Client: What surface does the binder cover on this target, a DUF669 domain-containing protein from Bacillota?
The target sequence is MEVMDREFGWDDVIQKDSEFIILPEGDYDFKVESFERERFNGSEKMPPCNVAIVKIRIDDTATGQSAFVNHRLMLHSRCEWSLSEFFAGIGQKKKGEQLKMNWQMVPGSTGRCKLGIRTYNGNEYNEIKKFYPKDPSYNQKSHAGGGYTAGQF
The starting design, a 67-residue minibinder, is GVEAEYEEAERLYQQAPPNEEAELLLQFAKSEMKSGGDPETVMQIFREFKAILEELLREEEAAARRQ

Predicted complex (target, then binder):
Amino acid sequence: MEVMDREFGWDDVIQKDSEFIILPEGDYDFKVESFERERFNGSEKMPPCNVAIVKIRIDDTATGQSAFVNHRLMLHSRCEWSLSEFFAGIGQKKKGEQLKMNWQMVPGSTGRCKLGIRTYNGNEYNEIKKFYPKDPSYNQKSHAGGGYTAGQF
Amino acid sequence: GVEAEYEEAERLYQQAPPNEEAELLLQFAKSEMKSGGDPETVMQIFREFKAILEELLREEEAAARRQ
Repeated sequence: MEVMDREFGWDDVIQKDSEFIILPEGDYDFKVESFERERFNGSEKMPPCNVAIVKIRIDDTATGQSAFVNHRLMLHSRCEWSLSEFFAGIGQKKKGEQLKMNWQMVPGSTGRCKLGIRTYNGNEYNEIKKFYPKDPSYNQKSHAGGGYTAGQF
Repeated sequence: GVEAEYEEAERLYQQAPPNEEAELLLQFAKSEMKSGGDPETVMQIFREFKAILEELLREEEAAARRQ
């Protein structure tokens, strides 16, 4: 649930720290805060295409702190698997159905993801390992020992 | 197989400075692998990925020597 913005009174309690935090690896609820458009001009092995930079926010309910991850998505048919995973993760994509991507609805979308840690030169960064599909259509397959069990009735 | 090479590529990525092209290339390779792409094409992408990482490390070493 998103908290509406408001004016603080002079004596209000603040909770949020001004520092970036790194969350332990694991599964988290996320919210897409925003996205930006970028152009990738290609490389020897990668065709040129547009890129969406999706800013993922993960609130840690135990501490009240938030982590942010900039996640890139290439808009190219050869990257359709990754696009499909993301849009399934925010509930736009339904299994077995075509999707016209609705970027206007991407900010504010929510879902669950697997969060990892990337460590470089003594610094840690969170990264998205996968997006879990949100739509119930993904819960009707034969069980194959996936990450979580569908609620069936 | 190609999944083992992807796991190695992820491990190598953790040893390099953050880089947009390397990030995109790794994502591109993952998508090709998961889509059942041609194994030789996927392997060539990993070779380019490794070359980018090696260049980043060389640049980092050169910068350290210039101070």

Consultant: It covers several strands, their neighbouring loops and a short stretch of helix. All the structures and binding changes here are computed by a model, not measured.

Client: Does F28M, in the binder's second helix, disrupt association with the target?

Consultant: No, predicted association improves greatly. The starting design has no reliable placement, whereas M28 settles against the target's M46, R78 and C79. Flexible methionine probably fits where a rigid ring cannot. This becomes the working design.

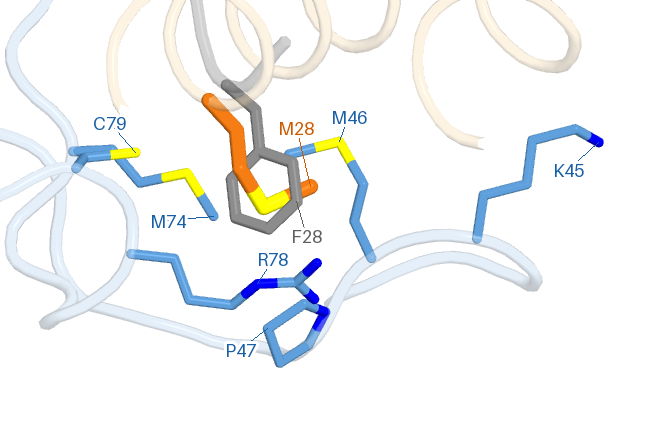
F28M near target M46, R78 and C79, with the old side chain gray, the new one orange and target residues blue. These views use one predicted model apiece and draw its polar contacts as dashes; the text counts only contacts that most of the models share.

Client: Could I52L, in the third helix, boost binding?

Consultant: Yes, it likely does, and the swap is kept. I52 rests against target K45, while L52 has no lasting contact, though binder K30 now reaches target W81. The local contacts don't explain the gain; leucine may simply suit the helix better.

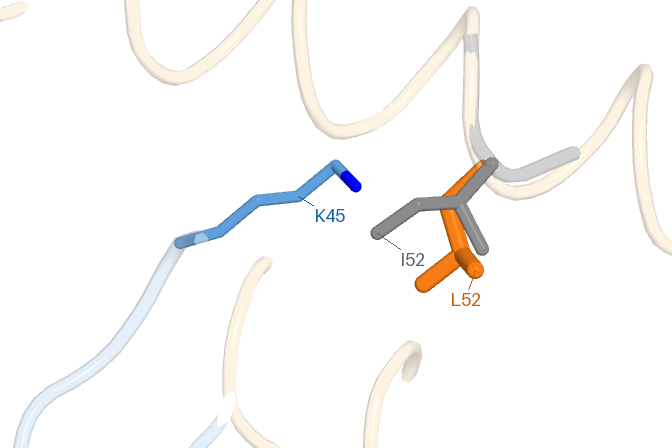
I52L beside target K45.

Client: Does E32Q, in the second helix, tend to improve or spoil binding?

Consultant: Neither, by prediction, so E32 stays. Glutamate forms a salt bridge with target R78. Glutamine still lies against that arginine and hydrogen-bonds to its backbone, which may make up for the lost charge.

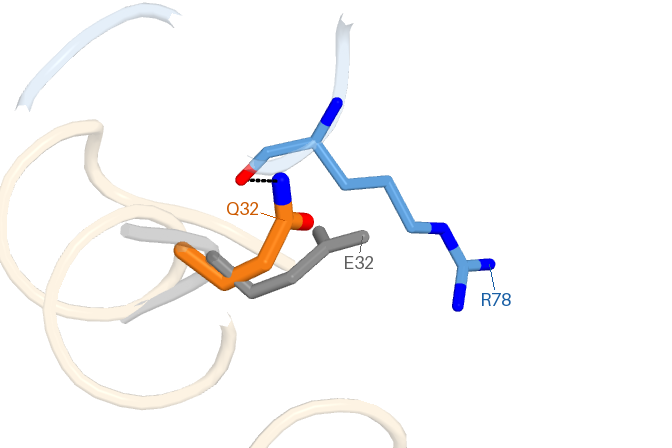
E32Q beside target R78.

Client: After A16V, L25D, S31Y and S35V together, does the binder attach better?

Consultant: No, it is predicted to attach far less well, with no dependable pose. In the working design, A16's backbone bonds to target R118, L25 leans on target M46, S31 hydrogen-bonds to target S82, and S35 grazes target W81. Charge beside methionine or bulk at position 31 could hurt, but this design can't separate the causes.

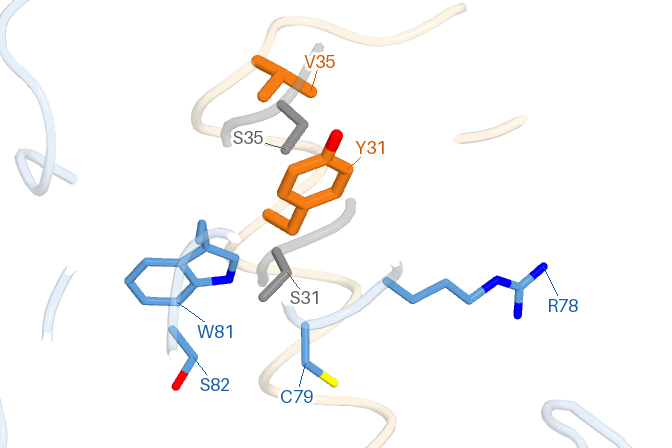
S31Y and S35V near target R78, C79, W81 and S82.

Client: What would you expect from P17W, in the loop between the first two helices?

Consultant: Expect much weaker binding. Tryptophan keeps proline's contact with target Y120, but the backbone hydrogen bond to target R118 goes, and binder P18 leaves target Y125. Proline's rigidity probably shapes the loop for those contacts.

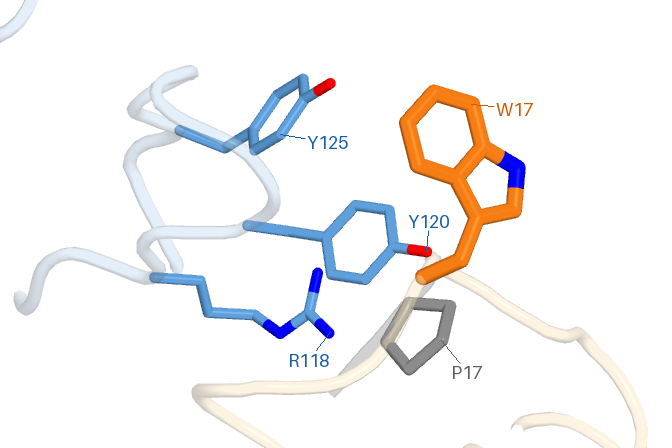
P17W near target R118, Y120 and Y125.

Client: Does S31Y alone disrupt association?

Consultant: Yes, severely in the prediction, leaving no credible pose. S31, in the second helix, nestles against target C79 and hydrogen-bonds to S82, including its backbone. Tyrosine also has a hydroxyl, but its ring probably cannot fit. This swap would be enough to account for the earlier combined loss.

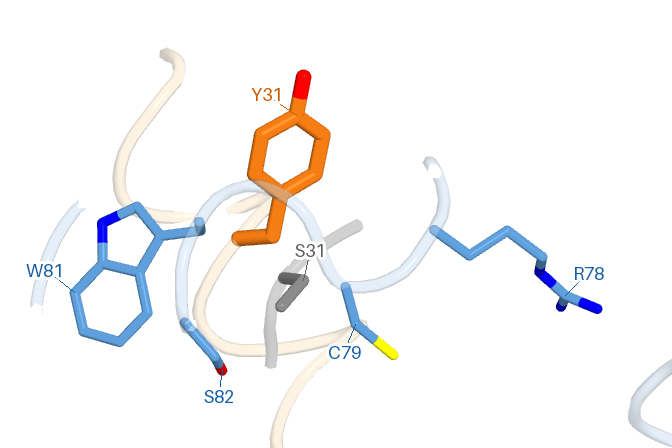
S31Y near target C79, W81 and S82.

Client: Could E20F, S31N, S35L and E48I together boost binding?

Consultant: No, they likely reduce it sharply, and the model cannot place the binder with confidence. They remove E20's salt bridge to target R72, replace the serine bonded to target S82, and alter residues touching target W81 and K45. No single swap can be blamed.

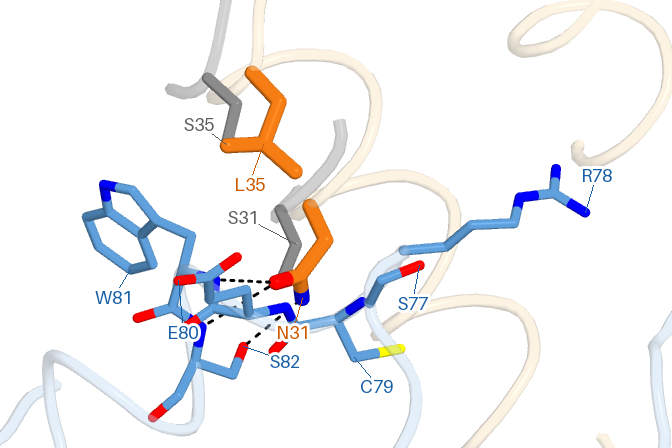
S31N and S35L near target C79, W81 and S82.

Client: Does E23N, in the second helix, tend to improve or spoil binding?

Consultant: It tends to spoil predicted binding. E23 lies along target R72, pairs with its charge and hydrogen-bonds to its backbone. Shorter, neutral asparagine hardly reaches it, and binder L24 loses target V51. Both length and charge probably matter.

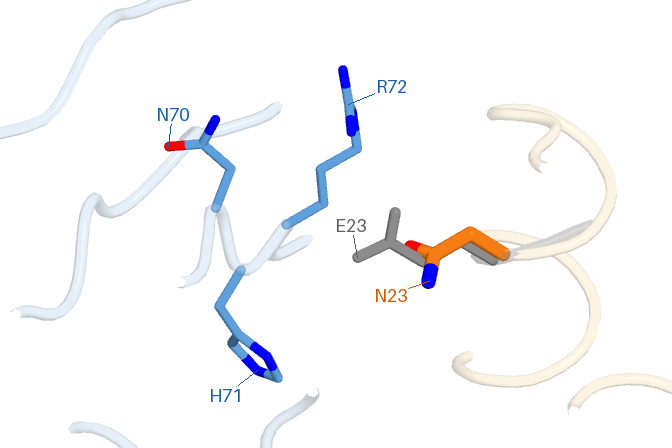
E23N near target N70, H71 and R72.

Client: After Q14E, G37A, R58A and A64R, does the binder attach better?

Consultant: Yes, it is predicted to, and all four join the working design. In the first helix, E14 keeps glutamine's backbone bond to target T119 and adds a salt bridge to target K129, despite the target's acidic E25 and E127 nearby. The other three make no persistent contact here, although binder L52 and E55 now engage target K45. The gain belongs to the group.

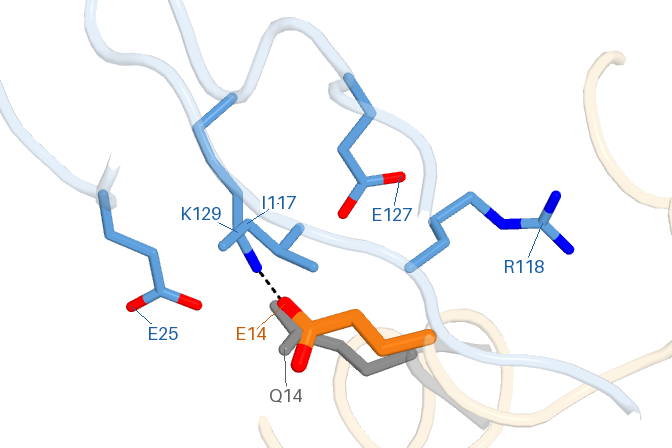
Q14E near target E25, E127 and K129.

Client: What would you expect from S31W?

Consultant: Expect far weaker binding, with no trustworthy pose. Serine's fit against target C79 and its bonds to S82 are lost. As with tyrosine, the ring is probably too large for this spot.

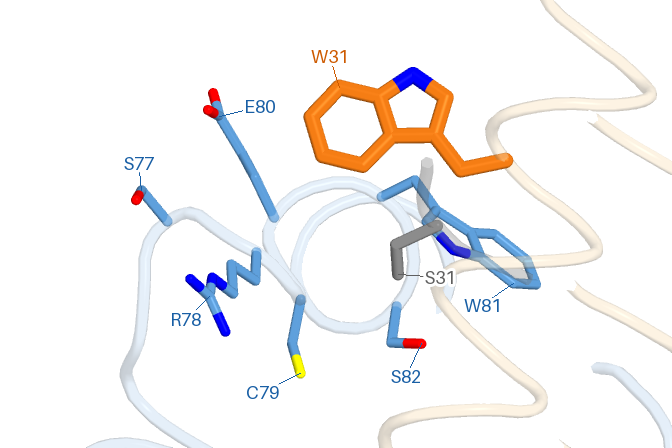
S31W near target C79, W81 and S82.

Client: Does L52W disrupt association?

Consultant: Yes, predicted association weakens. Both side chains touch target K45, but with tryptophan, binder E55 loses its salt bridge to that lysine and binder E60 leaves target Y120. The extra bulk may shift the third helix.

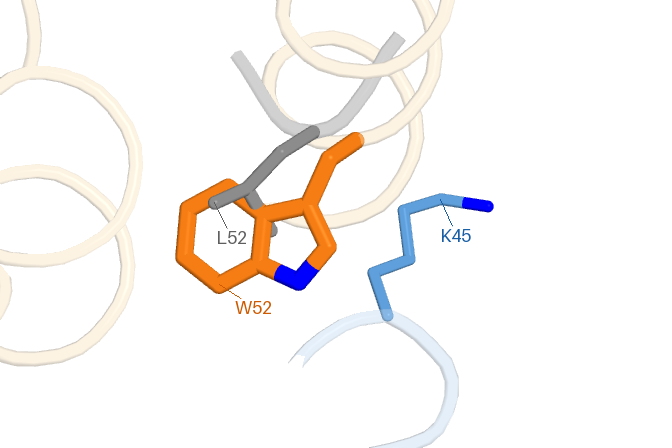
L52W beside target K45.

Client: Could E32Q boost binding in the current working design?

Consultant: No, binding likely stays level again, so E32 remains. A hydrogen bond to target R78's backbone once more replaces the salt bridge. Elsewhere, binder L25 gains target K45 while binder M28 loses target M46.

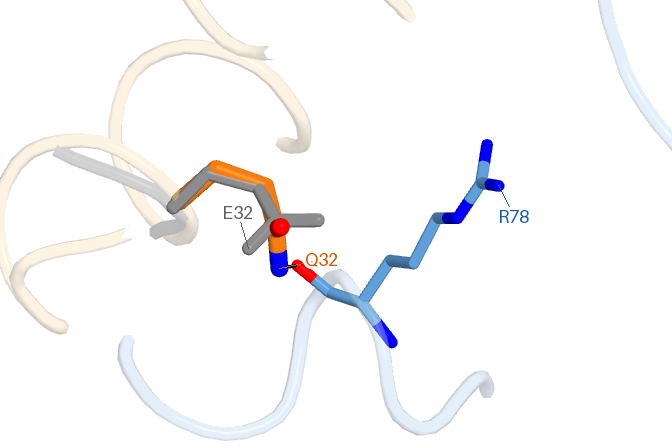
E32Q next to target R78.

Client: Do E23Y and T41D together tend to improve or spoil binding?

Consultant: They spoil predicted binding badly. Y23 still touches target R72 and hydrogen-bonds to target H71, but gives up the salt bridge and backbone bond to R72. Binder L24 also loses target V51 and R72. In the third helix, D41 loses threonine's faint contact with target R78. Given E23N, I suspect position 23, though it isn't isolated here.

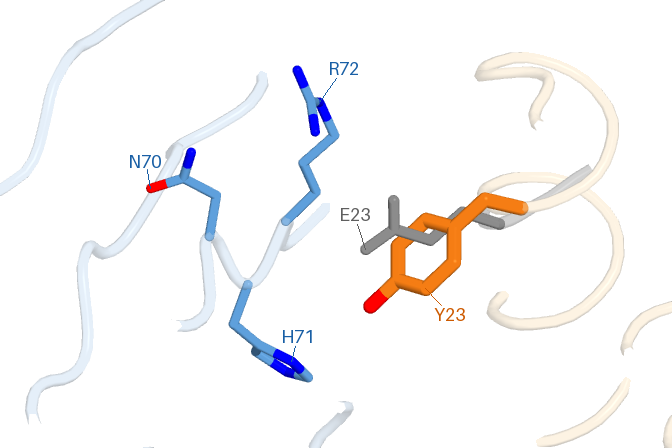
E23Y near target N70, H71 and R72.

Client: After E10W, E14Q, L25V and K30H, does the binder attach better?

Consultant: No, it is predicted to attach less well. W10 lies across target E127 and K129, where glutamate made little contact, and V25 keeps target M46. However, Q14 trades the salt bridge to target K129 for hydrogen bonds to target E25 and I117. H30 stays on target W81 but loses lysine's salt bridge to target E85 and its bond to K129's backbone. The lost charge pairs may outweigh the new contacts.

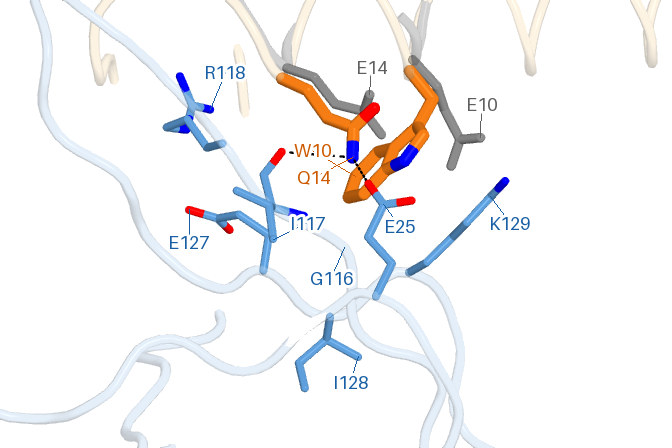
E14Q and E10W near target E25, I117, E127 and K129.

Client: What would you expect from N19D, in the binder's loop?

Consultant: Expect roughly unchanged binding, so N19 stays. Neither residue holds a contact with the target, so the added charge probably has nothing to act on.

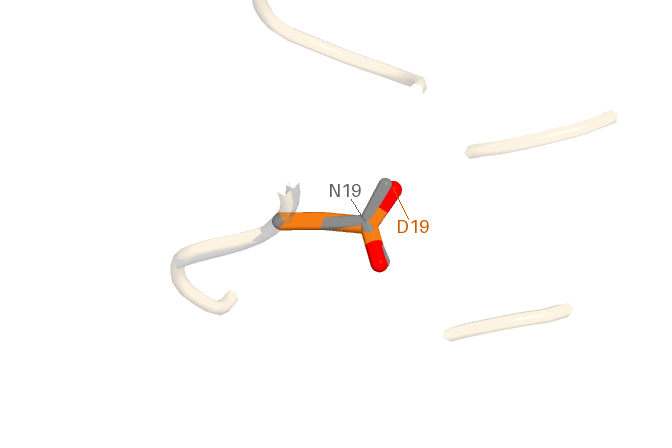
N19D, with no target residue close enough to draw.

Client: Do I45L and A51E, both in the third helix, disrupt association?

Consultant: No, predicted association improves, and both are kept. Binder position 45 only brushes target R78 either way. A51 scarcely reaches target K45, whereas the longer, acidic E51 forms a salt bridge with it, and binder M28 gains target H76. The bridge is a plausible cause, though the swaps come together.

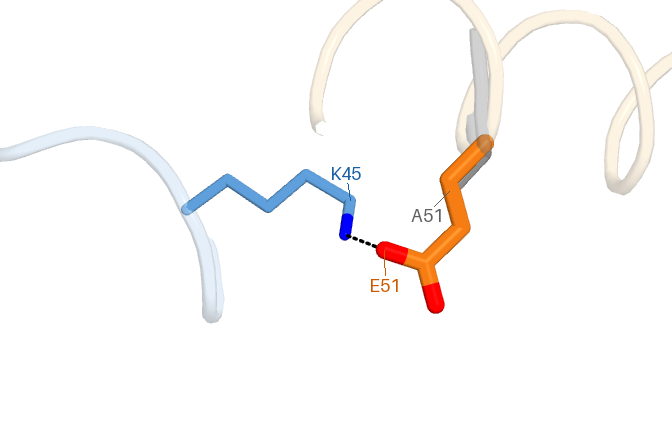
A51E beside target K45.

Client: Could E32A boost binding?

Consultant: No, it likely reduces it. Alanine loses the salt bridge and nearly all contact with target R78, and binder M28 and L52 slip off target H76 and K45. Since glutamine is tolerated, reaching R78 with a long polar side chain seems to matter more than charge.

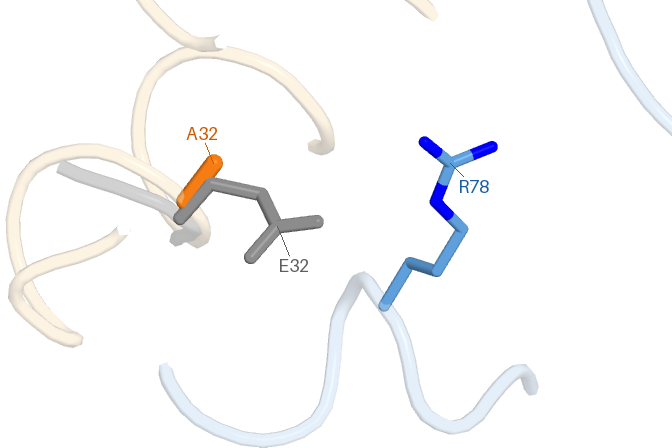
E32A beside target R78.

Client: Which design is best overall?

Consultant: The one carrying Q14E, F28M, G37A, I45L, A51E, I52L, R58A and A64R. It is predicted to bind far better than the start, with a confidently modelled interface.
Its sequence is GVEAEYEEAERLYEQAPPNEEAELLLQMAKSEMKSGADPETVMQLFREFKELLEELLAEEEAARRRQ

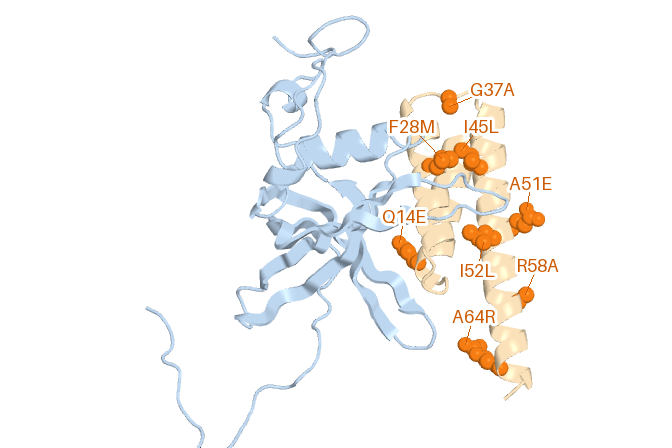
The final complex, with the target pale blue, the binder pale orange and side chains that differ from the start as orange spheres.

Client: So what does this target want from a binder?

Consultant: The predictions favor an interface centred on the binder's second helix. Flexible M28 sits among target M46, M74, H76, R78 and C79, while hydrophobic L24 covers target F40, V51 and M74. Alongside them, the predictions favor a small serine at 31 for target S82, glutamate at 23 for target R72, and glutamate or glutamine at 32 for target R78. In the loop, they favor proline at 17, by target R118 and Y120.

At the edges, leucine is preferred at 52. Acidic E14 and E51, facing target K129 and K45, also look useful, though each arrives with other swaps.

The predictions argue against phenylalanine at 28, large rings at 17, 31 and 52, and shortening the side chains that reach target R72 and R78.